# Editing a minibinder against a Panacea domain-containing protein

The target is a Panacea domain-containing protein, or possibly one domain of it, from an unclassified Psychrobacillus.

Target sequence: MRWLFDKKGLKKTTAADVASFIVHLCNKDEKSGHYRTLQNVKMQKLLYYCQGYSYYMNQKPLFRDYFEAWPYGPSIPRIHRRFSIYGQNDIHSSEGEVDLPYLTDEEKKIIEHVWDDLGNYNVFALVNATLLEDPWKLANEKGTVFITPDSIHAYFNEISYLGEEHGKSK

Starting binder sequence: MAERLRAVVLLRDGSALPVSIDLSELRAARAAARASGDSFKVAVFRRLDPEDRERVERFLAEHGKSVADLRRPGILIVFGRVS

In silico complex, binder last:
Amino acid sequence: MRWLFDKKGLKKTTAADVASFIVHLCNKDEKSGHYRTLQNVKMQKLLYYCQGYSYYMNQKPLFRDYFEAWPYGPSIPRIHRRFSIYGQNDIHSSEGEVDLPYLTDEEKKIIEHVWDDLGNYNVFALVNATLLEDPWKLANEKGTVFITPDSIHAYFNEISYLGEEHGKSK
Amino acid sequence: MAERLRAVVLLRDGSALPVSIDLSELRAARAAARASGDSFKVAVFRRLDPEDRERVERFLAEHGKSVADLRRPGILIVFGRVS
């Protein structure tokens, strides 16, 4: 069954679909001689930035999964479980061999942008960045489990570096 | 809304330099970058206190980079409220 459609209407892209596409991009770079690390924890941060960038570009989430405020930053429990078999090691390339037609070209562009900007950062750099940003800090200060979608939306539209043009001509 | 932000210059290997910027200056940097088409990171750098600009230049130099590299991938500036 396809994940994007059912009898009752369109289904939103899942974090699992985006995670599979990130592994696909990692594999593509490796084949081109550009090796990047990709562990469970790093995947969680990249998913968070994909969601935030979608809020900046399209004023809506890329996927419906919620982030929780974990000690090592924003995390999605189902995604953590999916990749738990790898421990602290890189996620295996086979995880990127899933059916990709469930992602539109617009969705792929969001993910590609985030991967290009952040895919070369080590996991600690990305963790530290997320711990400094408002969505995690607000949830942590309130002692709440969930990072609200509104906090992600506000932060990425008002404060984050990720949604800005980087000096290109219009 | 916090008026002063922590701004951390962050490299791919996790090396980091904390500096600060007022929220009003961040908003002005964003507007300036959009108007000029220049890098947002460069616009932020220009609006840091002079002491912090020197710290950023030294930090980048210690890692084989320069202010010009703010226009390229590999340097993040991460913002967060301090309170």

All structures here are computed models, and every binding outcome is predicted from them rather than measured.

## Threonine in place of Arg12

Problem. Should we worry that threonine in place of the binder's Arg12 might harm binding?

Solution. No, binding is predicted to improve. Both loop residues pack against target Asn120 and Tyr121 and form a backbone-to-backbone hydrogen bond with Asn122. The contacts do not explain the gain, though a small, neutral side chain evidently suffices. The edit is carried forward.

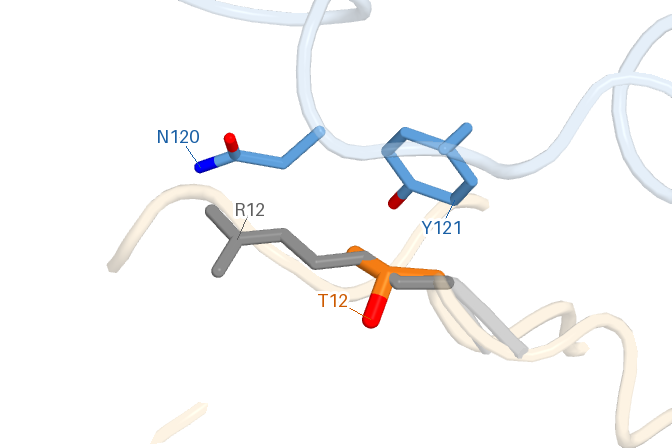
Threonine in place of Arg12 near target Asn120 and Tyr121, with the old side chain gray, the new one orange and target residues blue. Here and below, any dashes link polar atoms that lie close in one sampled model; the text goes by what most predictions agree on, which may be fewer bonds.

## Leucine in place of Phe40

Problem. Can the mutant with leucine in place of Phe40 out-bind the best design so far?

Solution. No, a tie is predicted. In the binder's second helix, phenylalanine only grazes target Glu164, while leucine rests against target Tyr161. An aromatic ring seems unnecessary here. Phe40 stays.

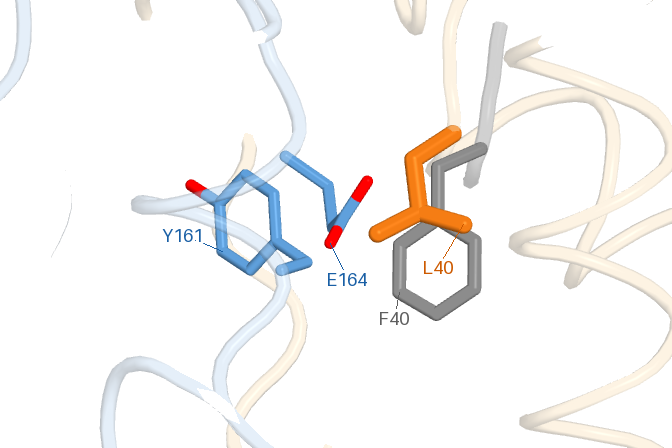
Leucine in place of Phe40, with target Tyr161 and Glu164.

## Lysine in place of Arg30

Problem. Predict how lysine in place of Arg30, in the binder's first helix, affects complex formation.

Solution. Complex formation is predicted to be favored. Arginine hydrogen-bonds to the backbone of target Glu158. Lysine instead bonds to the backbone of Ile159 and Ser160 and forms a salt bridge with Glu164, so its compact charged tip may fit this polar site better.

Elsewhere, the binder's Ile77 backbone and Phe79 side chain gain contact with target Tyr161, while binder Arg6 leaves target Leu132. The edit is carried forward.

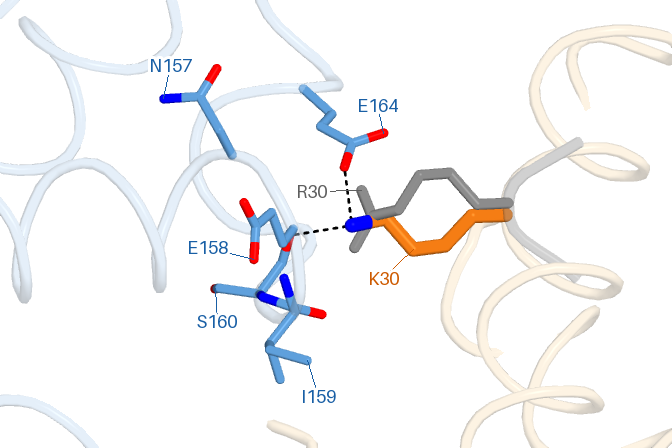
Lysine in place of Arg30, with target Glu158, Ile159, Ser160 and Glu164.

## Tryptophan in place of Phe40

Problem. Is there reason to fear that tryptophan in place of Phe40 might weaken binding?

Solution. Yes, binding is predicted to worsen. In the best design so far, Phe40 packs against target Tyr161 and Glu164. Tryptophan does too, adding a hydrogen bond to the Tyr161 backbone. However, binder Lys30 loses its salt bridge, and binder Ile77 and Phe79 lose Tyr161. Since leucine is tolerated, the extra bulk may be disturbing neighboring contacts. Phe40 stays.

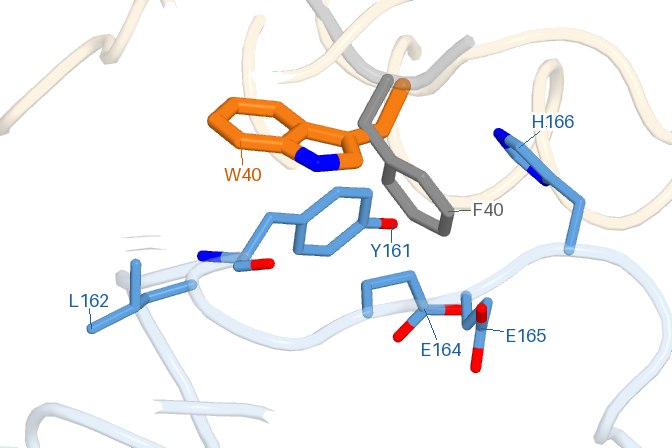
Tryptophan in place of Phe40, with target Tyr161, Glu164 and Glu165.

## Alanine in place of Arg81

Problem. Can the mutant with alanine in place of Arg81 bind more tightly than the best design so far?

Solution. No, it is predicted to fall far short. This loop arginine packs against target Asp134 and forms a salt bridge with it, while its backbone hydrogen-bonds to Asp134 and Lys137. Alanine keeps only the backbone bond to Asp134.

Binder Lys30 also trades its salt bridge for a bond to the target's Glu158 backbone, and binder Ser39 and Phe40 gain bonds to target Glu165. These apparently cannot make up for the lost arginine, which stays.

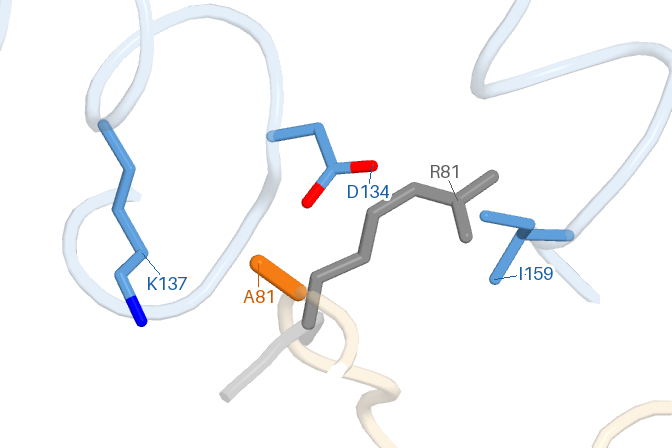
Alanine in place of Arg81, with target Asp134 and Lys137.

## Asparagine in place of Arg81

Problem. What does asparagine in place of Arg81 do to complex formation?

Solution. Complex formation is predicted to be strongly disfavored. Asparagine merely brushes target Asp134 and Lys137, losing the arginine's salt bridge and backbone bonds, although binder Lys30 gains a bond to the target's Asn157 backbone. Together with alanine, this suggests that the position needs reach and positive charge. Arg81 stays.

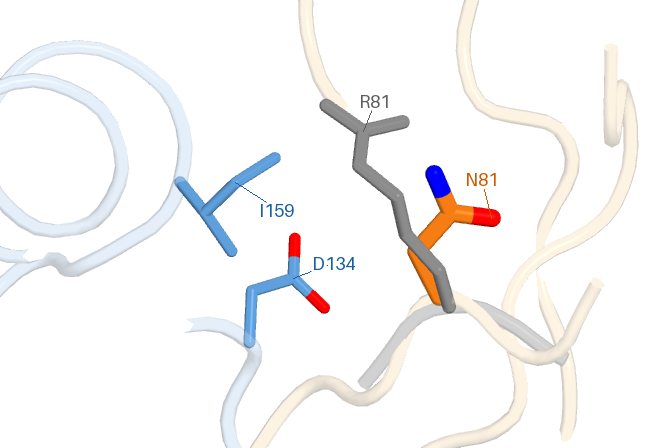
Asparagine in place of Arg81, with target Asp134 and Ile159.

## Glutamine in place of Leu10

Problem. Should we worry about glutamine in place of Leu10, on the binder's first strand?

Solution. No, predicted binding is about the same. Both residues pack against target Ala125, and glutamine also hydrogen-bonds to its backbone. That bond may just offset the cost of drawing a polar group out of water. Leu10 stays.

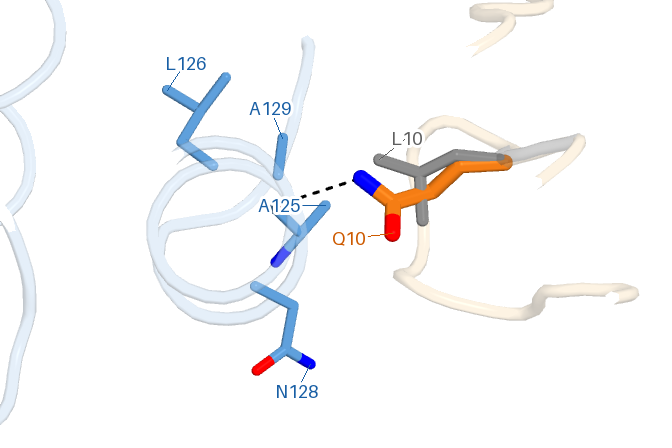
Glutamine in place of Leu10, with target Ala125, Asn128 and Ala129.

## Tyrosine in place of Leu10

Problem. Can the mutant with tyrosine in place of Leu10 out-bind the best design so far?

Solution. No, it is predicted to tie. The ring extends along a target helix, reaching beyond Ala125 to Asn128, Ala129 and Leu132. The wider contact brings no clear benefit, so packing on Ala125, common to all the residues tried, may be enough. Leu10 stays.

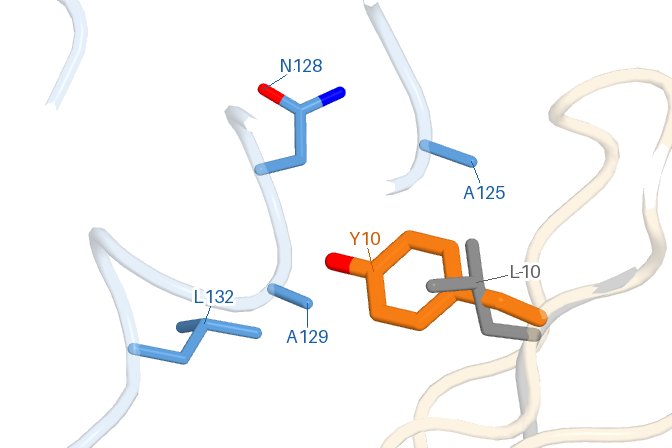
Tyrosine in place of Leu10, with target Ala125, Asn128, Ala129 and Leu132.

## Arginine in place of Ser83

Problem. Predict the effect of arginine in place of Ser83, the binder's last residue, on complex formation.

Solution. Complex formation is predicted to be essentially unaffected. Serine lies at the fringe of target Lys137 and Glu141, and arginine only skims Glu141. No salt bridge forms, perhaps because a chain end is too mobile to hold one. Ser83 stays.

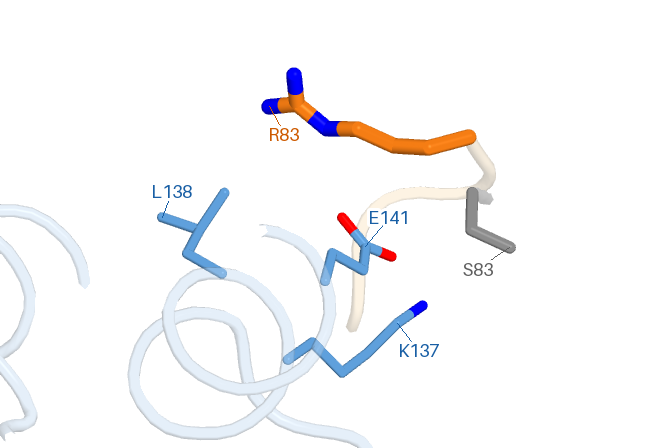
Arginine in place of Ser83, with target Lys137 and Glu141.

## Methionine in place of Leu26

Problem. Is methionine in place of Leu26, in the binder's first helix, a risk to binding?

Solution. Yes, binding is predicted to weaken. Both side chains pack against target Ile159, but other contacts shift. Binder Lys41 and Ile77 lose target Tyr161, while binder Leu76 gains it and Lys30 packs against target Glu164. Branched leucine may seat the helix better than flexible methionine, though the contacts give no clear cause. Leu26 stays.

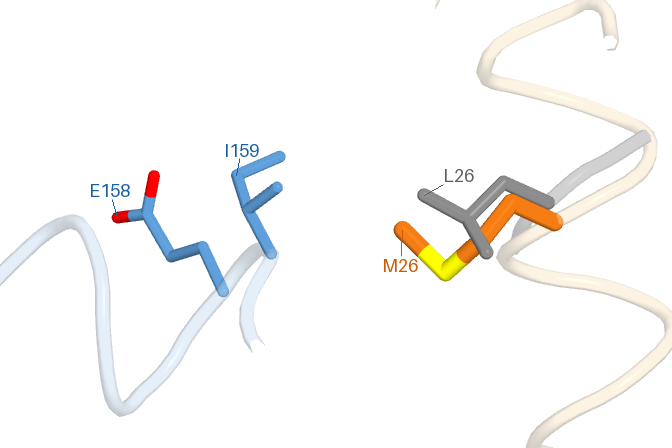
Methionine in place of Leu26, with target Glu158 and Ile159.

## Glutamine in place of Gly80

Problem. Can the mutant with glutamine in place of Gly80 bind better than the best design so far?

Solution. No, it is predicted to fall short. On the binder's third strand, glycine sits lightly against target Leu132 and Asp134, whereas glutamine packs on Leu132 and Lys137. Added contact does not explain a loss, but the strand may need glycine's small size or backbone freedom. Gly80 stays.

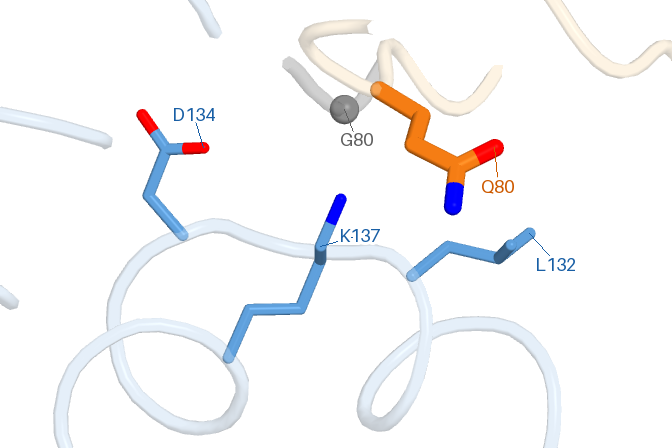
Glutamine in place of Gly80, with target Leu132, Asp134 and Lys137.

## Arginine in place of Leu11

Problem. How does arginine in place of Leu11 affect complex formation?

Solution. Complex formation is predicted to be strongly disfavored, and the mutant cannot be placed on the target with confidence. Leucine, on the binder's first strand, has only glancing contact with target Tyr121 and Ala125, too little to explain this. It may support the binder's own fold, where a charge could be disruptive. Leu11 stays.

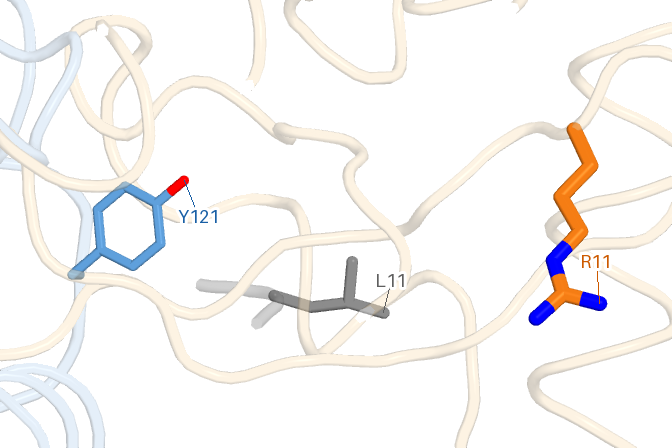
Arginine in place of Leu11 near target Tyr121, with the mutant laid onto the earlier design's pose.

## Lysine in place of Gly80

Problem. Should we be concerned that lysine in place of Gly80 might hurt binding?

Solution. Yes, binding is predicted to be much worse. Where glycine has no side chain, lysine brings a positive charge close to target Lys137. Binder Arg81 loses its backbone bond to that residue, while gaining contact with target Ile159. Repulsion plausibly adds to the cost of a side chain already suggested by glutamine. Gly80 stays.

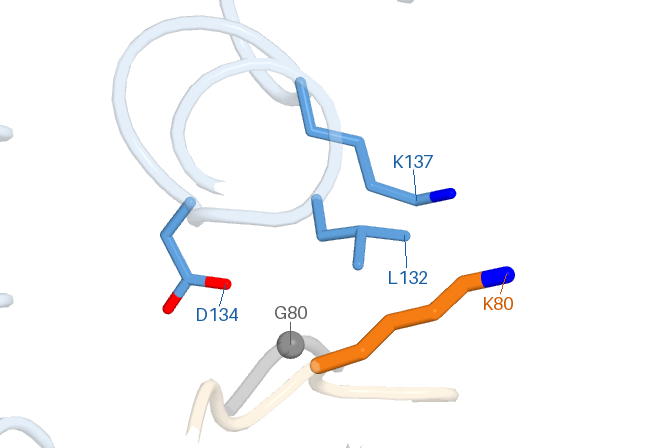
Lysine in place of Gly80, with target Leu132, Asp134 and Lys137.

## Isoleucine in place of Arg34

Problem. Can the mutant with isoleucine in place of Arg34 out-bind the best design so far?

Solution. No, weaker binding is predicted. Arginine reaches from the binder's first helix to form a salt bridge with target Glu164. Isoleucine, short and nonpolar, makes no lasting target contact, and binder Lys30 loses its bridge to Glu164 too. The positive side chains seem to hold this glutamate together. Arg34 stays.

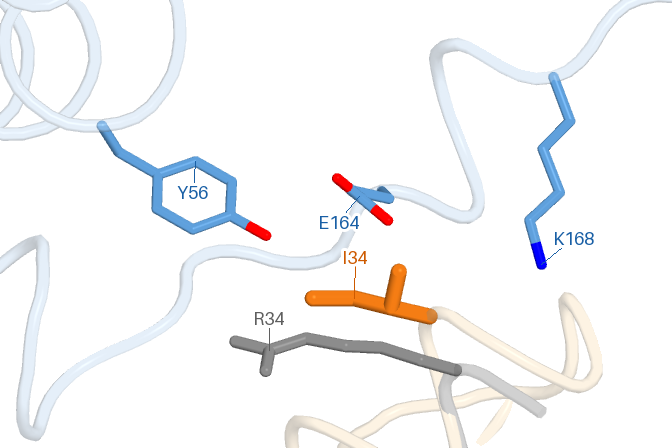
Isoleucine in place of Arg34, with target Tyr56 and Glu164.

## Methionine in place of Phe79

Problem. Predict how complex formation responds to methionine in place of Phe79, on the binder's third strand.

Solution. Little change is predicted. Methionine keeps the backbone hydrogen bond to target Tyr155 and the packing on Tyr161. It gives up target Ile159, which binder Arg81 now touches. A sizable nonpolar side chain appears sufficient. Phe79 stays.

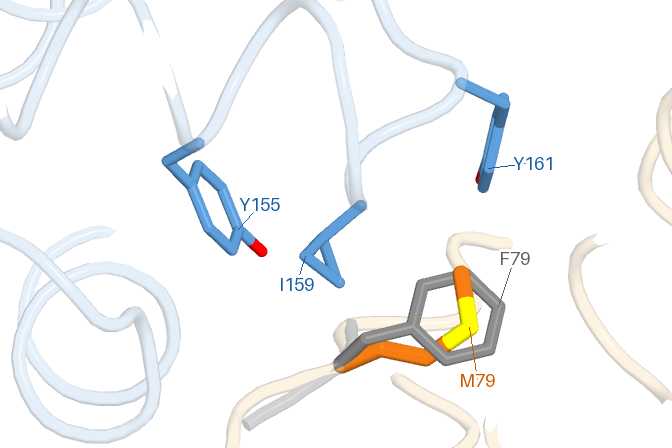
Methionine in place of Phe79, with target Tyr155, Ile159 and Tyr161.

## Tryptophan in place of Leu5

Problem. Is tryptophan in place of Leu5, on the binder's first strand, cause for worry?

Solution. No, it seems to leave predicted binding alone. Leucine packs against target Ile159, and tryptophan retains that contact while reaching Asp134. There appears to be room for the ring but little reward for it. Leu5 stays.

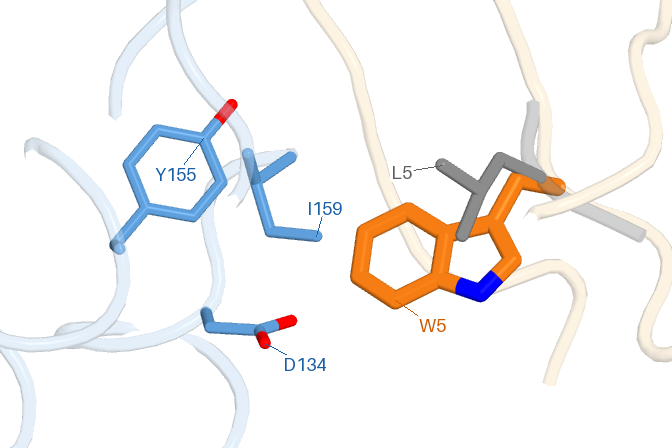
Tryptophan in place of Leu5, with target Asp134 and Ile159.

## Valine in place of Leu76

Problem. Can the mutant with valine in place of Leu76 bind more tightly than the best design so far?

Solution. No, the prediction is a tie. Valine preserves the third strand's backbone bond to target Tyr121 and the packing against it, exchanging target Leu118 for Tyr161. Binder Lys41 and Ile77 lose Tyr161, and Phe79 loses target Ile159, while binder Lys30 and Arg81 gain packing on Glu164 and Ile159 respectively. These shifts may balance out. Leu76 stays.

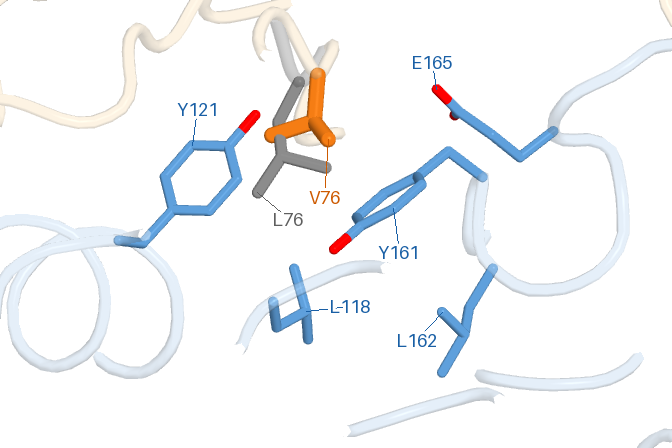
Valine in place of Leu76, with target Leu118, Tyr121 and Tyr161.

## Arginine in place of Lys41

Problem. What effect does arginine in place of Lys41, in the binder's second helix, have on complex formation?

Solution. Complex formation is predicted to be strongly disfavored. Lysine lies against target Tyr161, whereas arginine makes only faint contact with target Asp117. Binder Lys30 and Arg34 lose their salt bridges to target Glu164, and Ile77 loses its bond to Tyr161.

New contacts from binder Leu10 to target Tyr121, and from Lys30 to the target's Asn157 backbone, do not compensate. The charge is unchanged, so arginine's broader tip may be unsettling the fit. Lys41 stays.

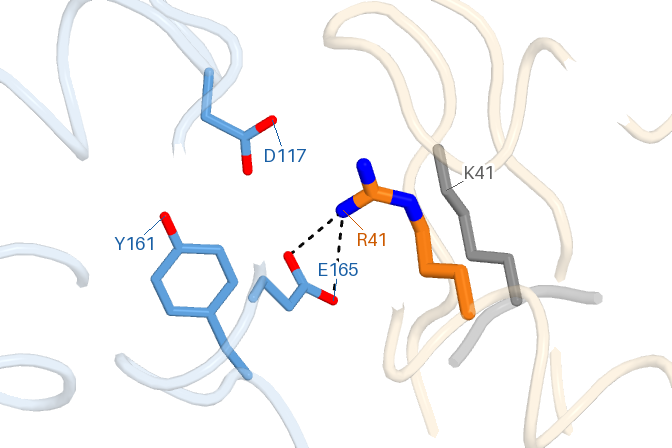
Arginine in place of Lys41, with target Asp117, Tyr161 and Glu165.

## What this target wants from a binder

The best design overall carries threonine in place of Arg12 and lysine in place of Arg30. It is predicted to bind far better than the starting design, with a confidently modeled interface.

Final binder sequence: MAERLRAVVLLTDGSALPVSIDLSELRAAKAAARASGDSFKVAVFRRLDPEDRERVERFLAEHGKSVADLRRPGILIVFGRVS

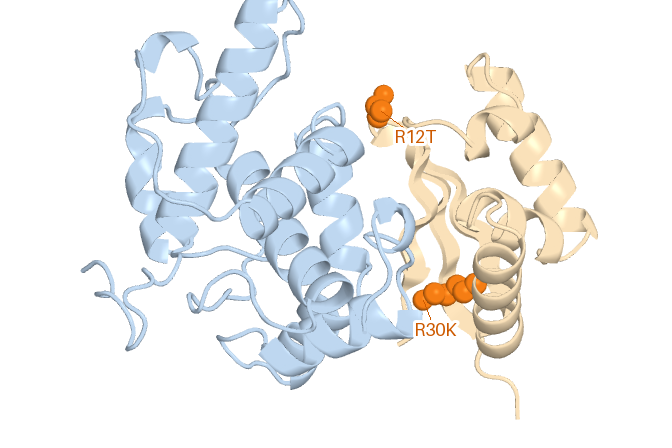
The final complex, with the target pale blue, the binder pale orange and the side chains that differ from the start as orange spheres.

The predictions favor well-placed positive charges facing the target's acidic residues: binder Arg81 at Asp134, and Lys30 and Arg34 at Glu164. Shape matters too, since lysine is preferred to arginine at binder positions 30 and 41, and threonine to arginine at 12.

Between these charges, the models rely on backbone hydrogen bonds from in and around the binder's third strand to target Tyr121, Tyr155 and Tyr161. Nonpolar side chains complete the interface, with binder Leu26 on target Ile159, Phe40 and Phe79 on Tyr161, Leu76 on Tyr121, and Val8 and Val78 on Leu132. Binder positions 5, 10, 76, 79 and 83 tolerate the replacements tried, without clear gain.

The predictions argue against short, neutral residues at binder positions 34 and 81, tryptophan at 40, methionine at 26 and arginine at 11. They also favor keeping Gly80, and especially avoiding a positive charge there beside target Lys137.